The starting design is a 125-residue nanobody (VHH) modelled against NADH dehydrogenase [ubiquinone] 1 alpha subcomplex subunit 2, an accessory subunit of mitochondrial complex I.

Target sequence: MAAAVVRGLGSALAKNLREIRIHVCQTSAASKGTRDFVEQHYVDLKRANADFPILVRECSGVEARLWARYDLGKERSVSLDNMSVDQVAQSLHTLVQAKP

Starting nanobody: QVQLVESGGGVVQPGRSLRLSCAASGSISNIRVMGWYRQAPGKQRELVASIRIRDGSTNYADSVKGRFTISRDNSKNTMYLQMNSLKPEDTAVYYCYAFTRKRESGGWLEFKVYWGQGTQVTVSS

The predicted pose of the binder on its target:
């Protein structure tokens, strides 16, 4: 499911978004799905969206969270705590489709 | 920088086996994942198999599960792809890749992906 979601996004990240940021704890169970998502899918995302900023920050104890920046400085975020890899992928898809 | 050197590709009949090798050198301490992508003519490059360096856990594309096995020799920094029961649909250029992760100041992560030059696998009668 996650791979299909990432494949479906293709090169479309920059159509609606200007940047994504991911905050993640390096060790917590709550961030495991987010860590796994990055390891498993960053390659395909970046290959399809080479000039698009995909920023990941690792901090001890932090809530796993996905931020999206749109035009005109508008941002949205969603918690990724305790999500599976598939749920993380779906959250990204939802943010890509949003019209803030 | 990471250099990846592939070997083992070739032409084989359906049902036969091949073993691909990928040797990594250079700044290899940051490698988190190694694996293989393939690209058939007219198709997009797809993940075939990957192996996580930390714990050896593996991931496979559905189309190769049960036929292909990825493994790694830590002492030689070499990764292998054993390809059994080859089918014409497996015909592609196979690319070794390495995914690196470096922690920068402030906790920001720098990711890079390194690619081998590719090795041709052709399965035809």
């Amino acid at each position: 499911m996650a791979a299909a979601v990432v494949r479906g996004l293709g090169s479309a990240l920059a159509k609606n978004l200007r940047e994504i940021r991911i905050h993640v704890c390096q060790t917590s169970a709550a961030s495991k799905g987010t860590r796994d998502f990055v390891e498993q899918h960053y390659v395909d995302l970046k290959r399809a969206n080479a000039d698009f900023p995909i920023l990941v920050r690792e901090c001890s104890g932090v809530e796993a969270r996905l931020w999206a920046r749109y035009d005109l400085g508008k941002e949205r975020s969603v918690s990724l705590d305790n999500m599976s890899v598939d749920q993380v992928a779906q959250s990204l898809h939802t943010l890509v489709q949003a019209k803030p | 920088q990471v250099q990846l050197v592939e070997s083992g590709g070739g032409v084989v009949q359906p049902g036969r086996s091949l073993r691909l090798s990928c040797a990594a050198s250079g700044s290899i301490s940051n490698i988190r994942v190694m694996g293989w992508y393939r690209q058939a003519p007219g198709k997009q490059r797809e993940l075939v198999a990957s192996i996580r360096i930390r714990d050896g856990s593996t991931n496979y594309a559905d189309s190769v599960k049960g036929r292909f096995t990825i493994s790694r020799d830590n002492s030689k920094n070499t990764m292998y792809l054993q390809m059994n029961s080859l089918k014409p649909e497996d015909t592609a250029v196979y690319y070794c890749y390495a995914f690196t992760r470096k922690r920068e100041s402030g906790g920001w992560l720098e990711f890079k992906v390194y690619w081998g030059q590719g090795t041709q696998v052709t399965v035809s009668s």

Structures and outcomes here are computed rather than measured, with every effect on binding judged from how a structure prediction model rates the interface. Residues are numbered sequentially along each chain, not by an antibody scheme.

The nanobody's CDR3 runs along a target strand, where binder G106, G107 and L109 hydrogen-bond through their backbones to target R57, E58 and V56, respectively. Binder W108 lies across target L55, V56 and R57, while binder R101 and R103 form salt bridges with target E58.

Beside the strand is a helical surface, where binder Y37, Y97, F99, F111, V113 and W115 together cover target V38, Y42 and V43. Binder Y37 also hydrogen-bonds to target D44, and framework R45 rests against the like-charged target R47. From CDR2, R52 pairs with target D36 and E39. Each mutant is made from and compared with the parent sequence, meaning the best design so far.

## Mutant 1: E104K

Binder E104 sits in CDR3 and has no steady contact with the target. Reversing its charge is expected to help, and E104K enters the parent sequence. The lysine finds no lasting partner either, so direct contacts do not explain the gain.

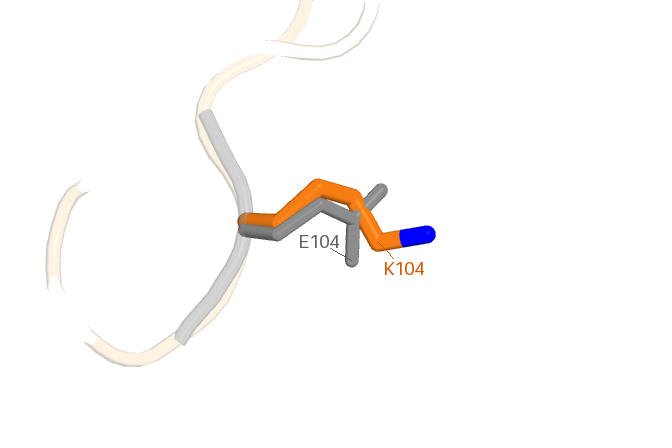
E104K, with the old side chain in gray and the new one in orange; target residues, blue in the close-ups, are too distant to be drawn here. The close-ups each come from a single predicted structure, whose polar contacts are dashed; the text counts only contacts that most of the models share.

## Mutant 2: R101M+G107D

In CDR3, R101 forms a salt bridge with target E58, and G107 shares a backbone hydrogen bond with the same residue. The double mutant is predicted to bind worse and is dropped.

M101 only grazes E58. D107 keeps the backbone bond, meets target R57 and C59, and adds a salt bridge with R57. Elsewhere, binder R103 gains a hydrogen bond to the E58 backbone, and binder R54 comes near the like-charged target R35. The cost could lie in the lost R101 charge or in crowding at position 107, and this mutant cannot separate them.

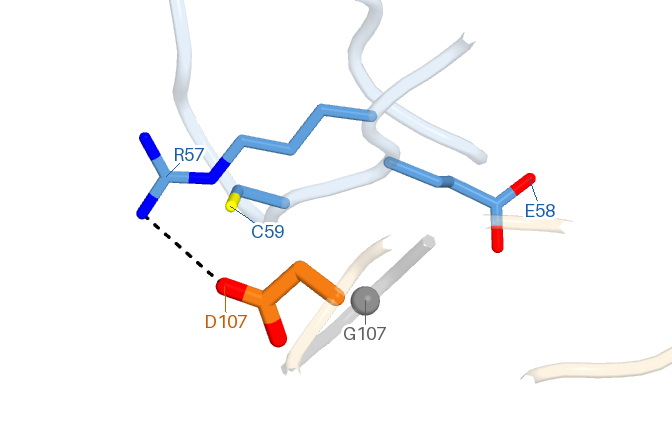
G107D with target R57, E58 and C59.

## Mutant 3: R52T

R52 in CDR2 makes salt bridges with target D36 and E39, but also lies near the positive target K32. With threonine, predicted binding is about unchanged, and the parent sequence stays. T52 makes only faint contact with E39. The salt bridges may be worth little overall, perhaps because repulsion from K32 offsets them.

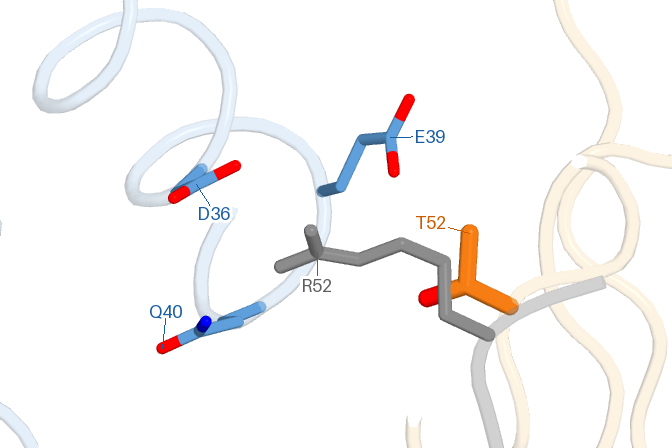
R52T with target D36, E39 and Q40.

## Mutant 4: G106L

Binder G106 in CDR3 hydrogen-bonds to target R57 through its backbone. The leucine mutant comes out level in the prediction and is not kept. The bond survives, as it needs no particular side chain, though binder V33 loses contact with target E39. The added bulk picks up no steady contact of its own.

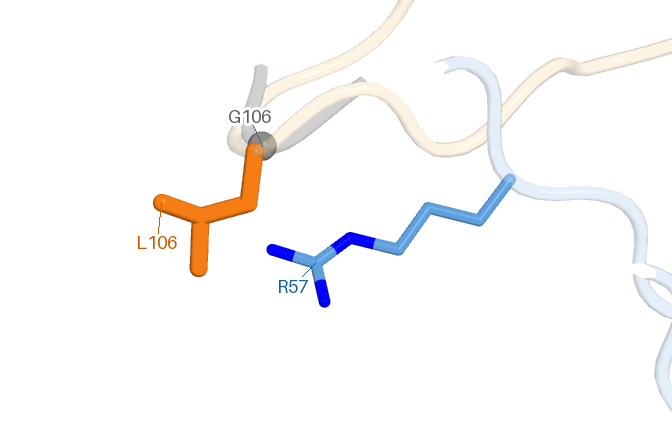
G106L with target R57.

## Mutant 5: G106H

The same glycine, with its backbone bond to target R57, now becomes a polar, aromatic histidine. This is expected neither to help nor to hurt, so glycine stays. H106 makes the same bond and nothing more, which suggests that the target engages only the main chain here.

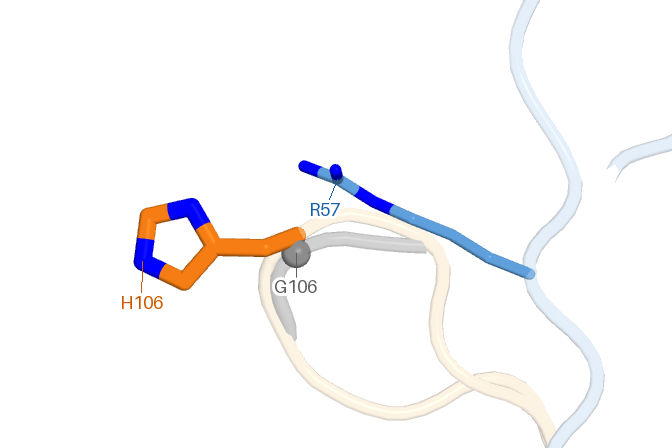
G106H with target R57.

## Mutant 6: R54K+F99I

Binder R54 in CDR2 has no steady target contact, whereas F99 in CDR3 rests against target E39, Y42 and V43. Together the substitutions are predicted to destabilize the complex, and neither is carried forward.

K54 remains out of contact. I99 retains V43 but loses E39 and Y42, while binder V113 now reaches Y42. Isoleucine branches close to the backbone and may fit this helical surface poorly. That makes F99I the likelier cause, although R54K cannot be excluded.

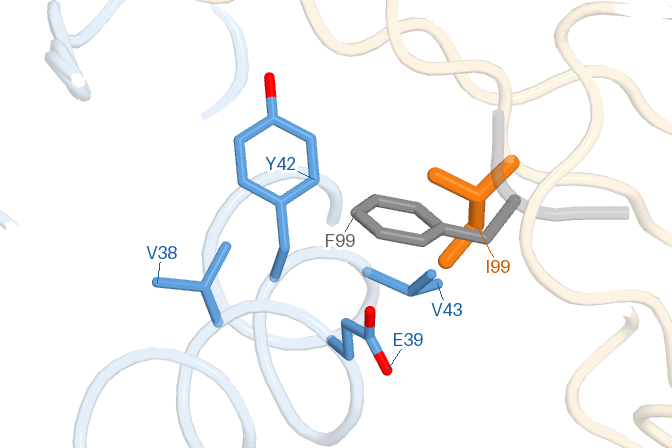
F99I with target V38, E39, Y42 and V43.

## Mutant 7: G106F

A large hydrophobic ring goes onto binder G106, whose contact is the backbone bond to target R57. The mutant is predicted to bind about as well as the parent sequence, which is retained. F106 preserves the bond, and its ring apparently finds no target surface to settle against.

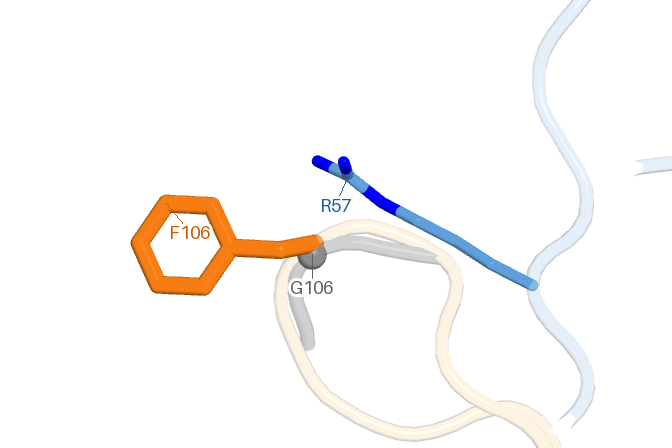
G106F with target R57.

## Mutant 8: F111A

F111 in CDR3 spans the target's helix and strand, touching V38, Y42 and V56. Cutting it back to alanine comes out about even in the prediction, and the substitution is not adopted.

The pose shifts, and A111 both touches target V56 and forms a backbone hydrogen bond with it. Binder R32 gains a salt bridge to target E58 as binder R103 loses one, and binder F99 trades target V43 for V38. The bond from binder G106 to target R57 also goes. The rearrangement may compensate for the missing ring, so the level result need not mean that position 111 is unimportant.

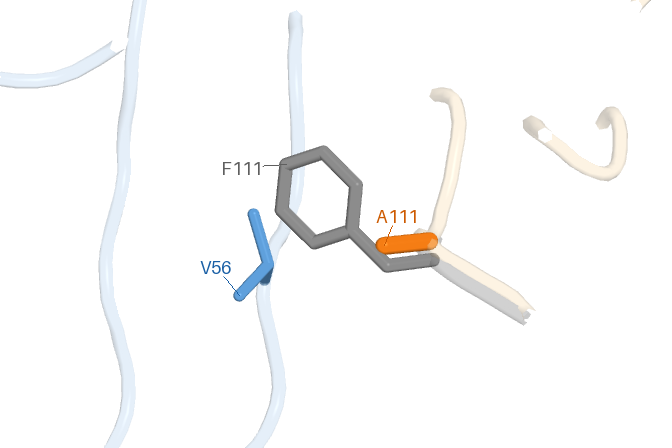
F111A with target V56, the old binder laid onto the new pose.

## Mutant 9: G107A

Binder G107 lies against the target strand, bonded backbone to backbone with E58. Adding a methyl group is expected to hurt, and the parent sequence keeps glycine.

A107 holds the bond and touches target R57, but binder G106 loses its bond to R57 and binder W115 loses contact with target R47. The loop probably needs glycine's small size or backbone freedom here. That would also fit mutant 2, which has aspartate at this position.

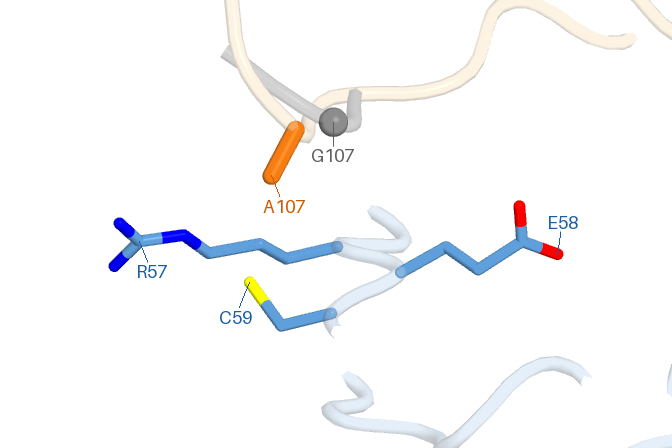
G107A with target R57, E58 and C59.

## Mutant 10: R52E

This substitution reverses the charge of binder R52, the salt-bridge partner of target D36 and E39. The mutant comes out behind in the prediction and is set aside. E52 places a negative charge near both acids, and binder W115 loses contact with target V43. Since neutral threonine is tolerated, repulsion is a likelier explanation than the missing salt bridges.

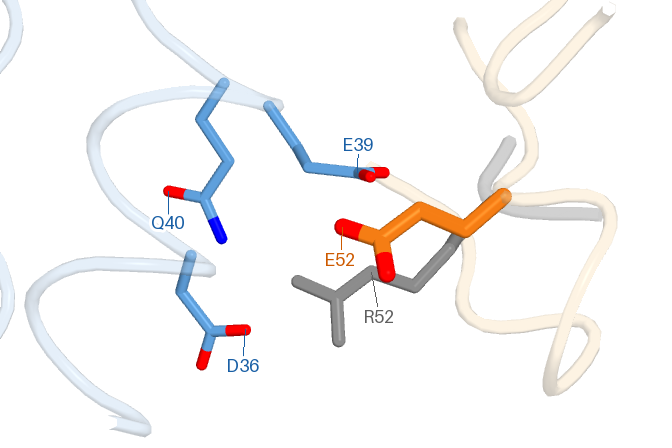
R52E with target D36, E39 and Q40.

## Mutant 11: V113D

V113, near the end of CDR3, sits against target V43. With aspartate in its place, the nanobody is predicted to bind far worse, and the substitution is rejected.

D113 has no steady target contact, and nearby binder W115 also loses hold of V43. A carboxylate is costly to strip of water and gets nothing back from a valine, so it probably disrupts the hydrophobic cluster around target V43.

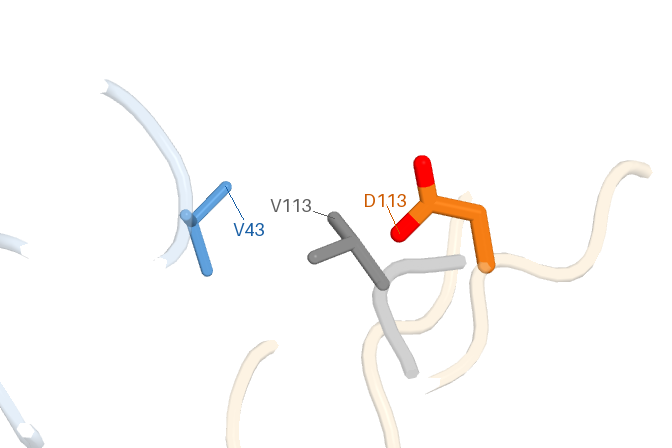
V113D with target V43.

## Mutant 12: W108E

Binder W108 in CDR3 covers L55, V56 and R57 on the target strand. Glutamate here is predicted to destabilize the complex, so tryptophan stays. E108 merely brushes V56 and R57 and forms no salt bridge with the arginine. The broad indole surface appears to matter more than the chance of a charge pair.

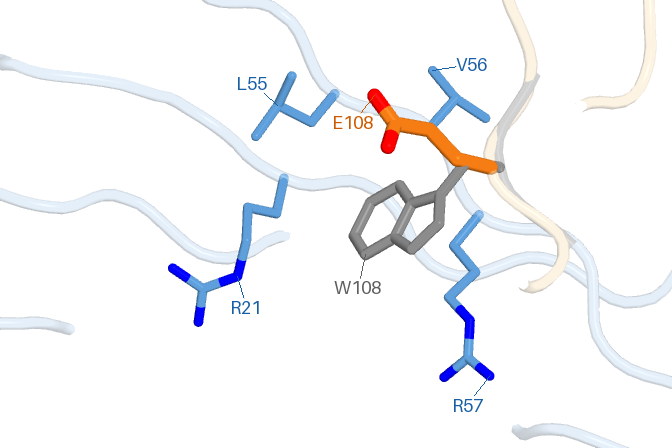
W108E with target R21, L55, V56 and R57.

## Mutant 13: F99L

Binder F99, in contact with target E39, Y42 and V43, becomes leucine. The mutant comes out ahead in the prediction, and F99L joins E104K in the parent sequence.

L99 keeps E39 and Y42 and gives up V43, while binder V113 gains contact with Y42. That V113 contact also appears in mutant 6, so it cannot explain the gain alone. Leucine retains the partners that isoleucine loses, suggesting that side-chain shape matters here, although R54K clouds the comparison.

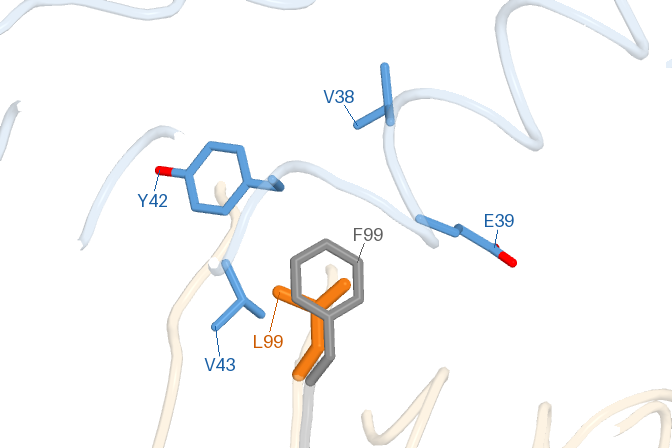
F99L with target V38, E39, Y42 and V43.

## Mutant 14: R101M+F111L

Binder R101 pairs with target E58, and binder F111 touches target V38, Y42 and V56. The combination is predicted to stabilize the complex, and both substitutions pass into the parent sequence.

L111 stays against Y42 and V56, while M101 lightly touches V38 and E39. R32 in CDR1 now forms a salt bridge with E58, possibly standing in for R101. Binder R52 and N59 settle against target E39 and Q40, respectively, as binder L99 leaves E39. Neither substitution is tested alone, so the credit belongs to the pair. R101M also occurs in mutant 2, which hints that G107D is the liability there.

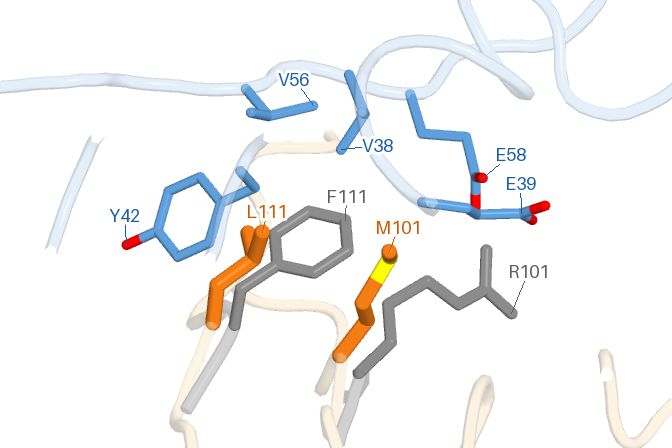
R101M+F111L with target V38, E39, Y42, V56 and E58.

## Mutant 15: L109E

L109 in CDR3 shares a backbone hydrogen bond with target V56 and lies against both V56 and E58. The glutamate mutant is predicted to bind worse and is discarded.

The backbone bond moves from V56 to E58, and the new carboxylate sits near that acidic target residue. Among other changes, binder L99 loses target Y42. Charge repulsion and altered pairing with the strand are both plausible causes.

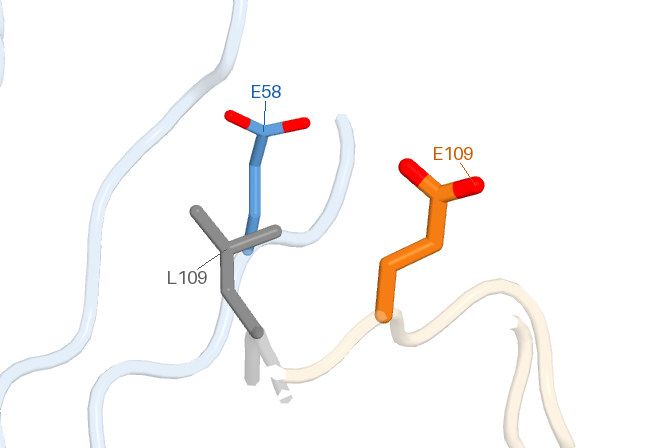
L109E with target E58, the old binder laid onto the new pose.

## Mutant 16: G106I

Binder G106, still bonded through its backbone to target R57, becomes isoleucine. Predicted binding is essentially unchanged, and the parent sequence stands. I106 keeps the bond, though binder L109 no longer nestles against target V56. As with leucine, histidine and phenylalanine, the side chain seems to matter little.

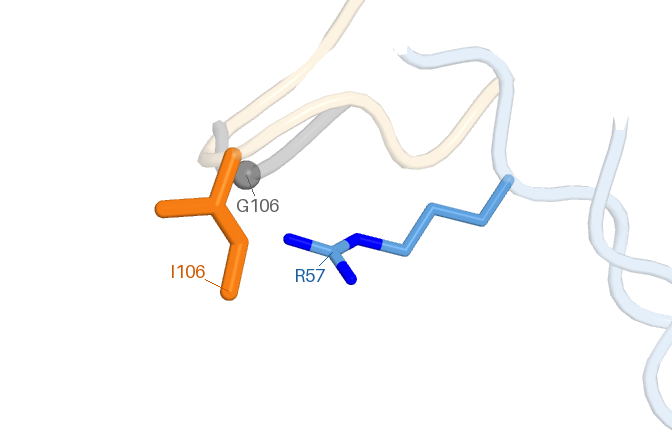
G106I with target R57.

## Mutant 17: R103G

R103 in CDR3 forms a salt bridge with target E58 and a hydrogen bond to its backbone. Removing the side chain comes out about level in the prediction, and the substitution is not kept. G103 has no steady target contact. The lost interactions may be worth little because binder R32 also pairs with E58.

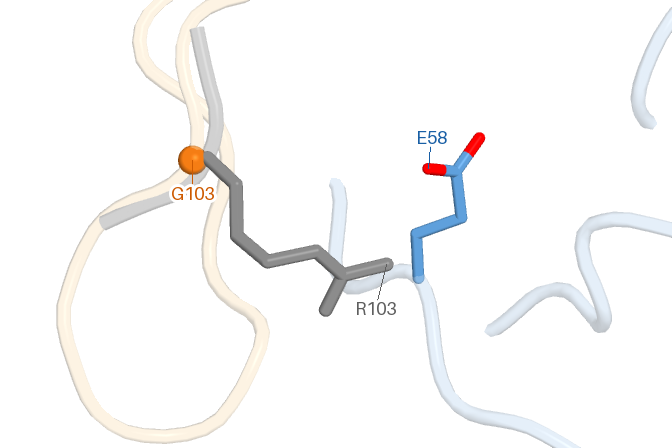
R103G with target E58.

## The final design

The best design is mutant 14, which carries F99L+R101M+E104K+F111L. It is predicted to bind far better than the starting nanobody, and its interface is modelled with confidence.

Final sequence: QVQLVESGGGVVQPGRSLRLSCAASGSISNIRVMGWYRQAPGKQRELVASIRIRDGSTNYADSVKGRFTISRDNSKNTMYLQMNSLKPEDTAVYYCYALTMKRKSGGWLELKVYWGQGTQVTVSS

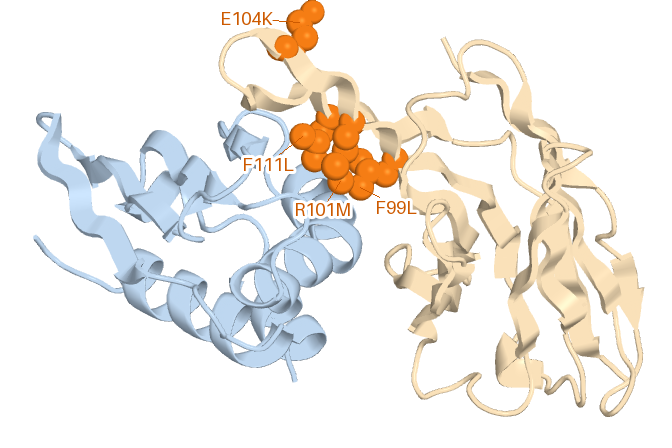
The whole final complex, with the target in pale blue, the binder in pale orange and the side chains that differ from the start as orange spheres.

## What this target wants

The predictions favor hydrophobic cover over target Y42, V43 and V56, supplied by binder L99, L109, L111 and V113. Binder Y37, Y97 and W115 complete that surface, though they are not varied. Bigger is not always better: leucine is preferred to phenylalanine at 99, and at 111 when it accompanies M101. Along the target strand, the predictions favor backbone hydrogen bonding, with glycine at binder position 107 and a broad side chain such as tryptophan at 108.

Individual salt bridges appear less important, since binder R52 and R103 can each give way to a small neutral residue with little predicted change. Position 106 accepts bulky side chains without benefit, and position 104 favors lysine over glutamate despite having no steady contact.

The predictions argue against a side chain at binder position 107 and against acidic residues at 52, 108 and 109. The heaviest predicted penalty comes from aspartate at 113, where the binder should keep a nonpolar side chain against target V43.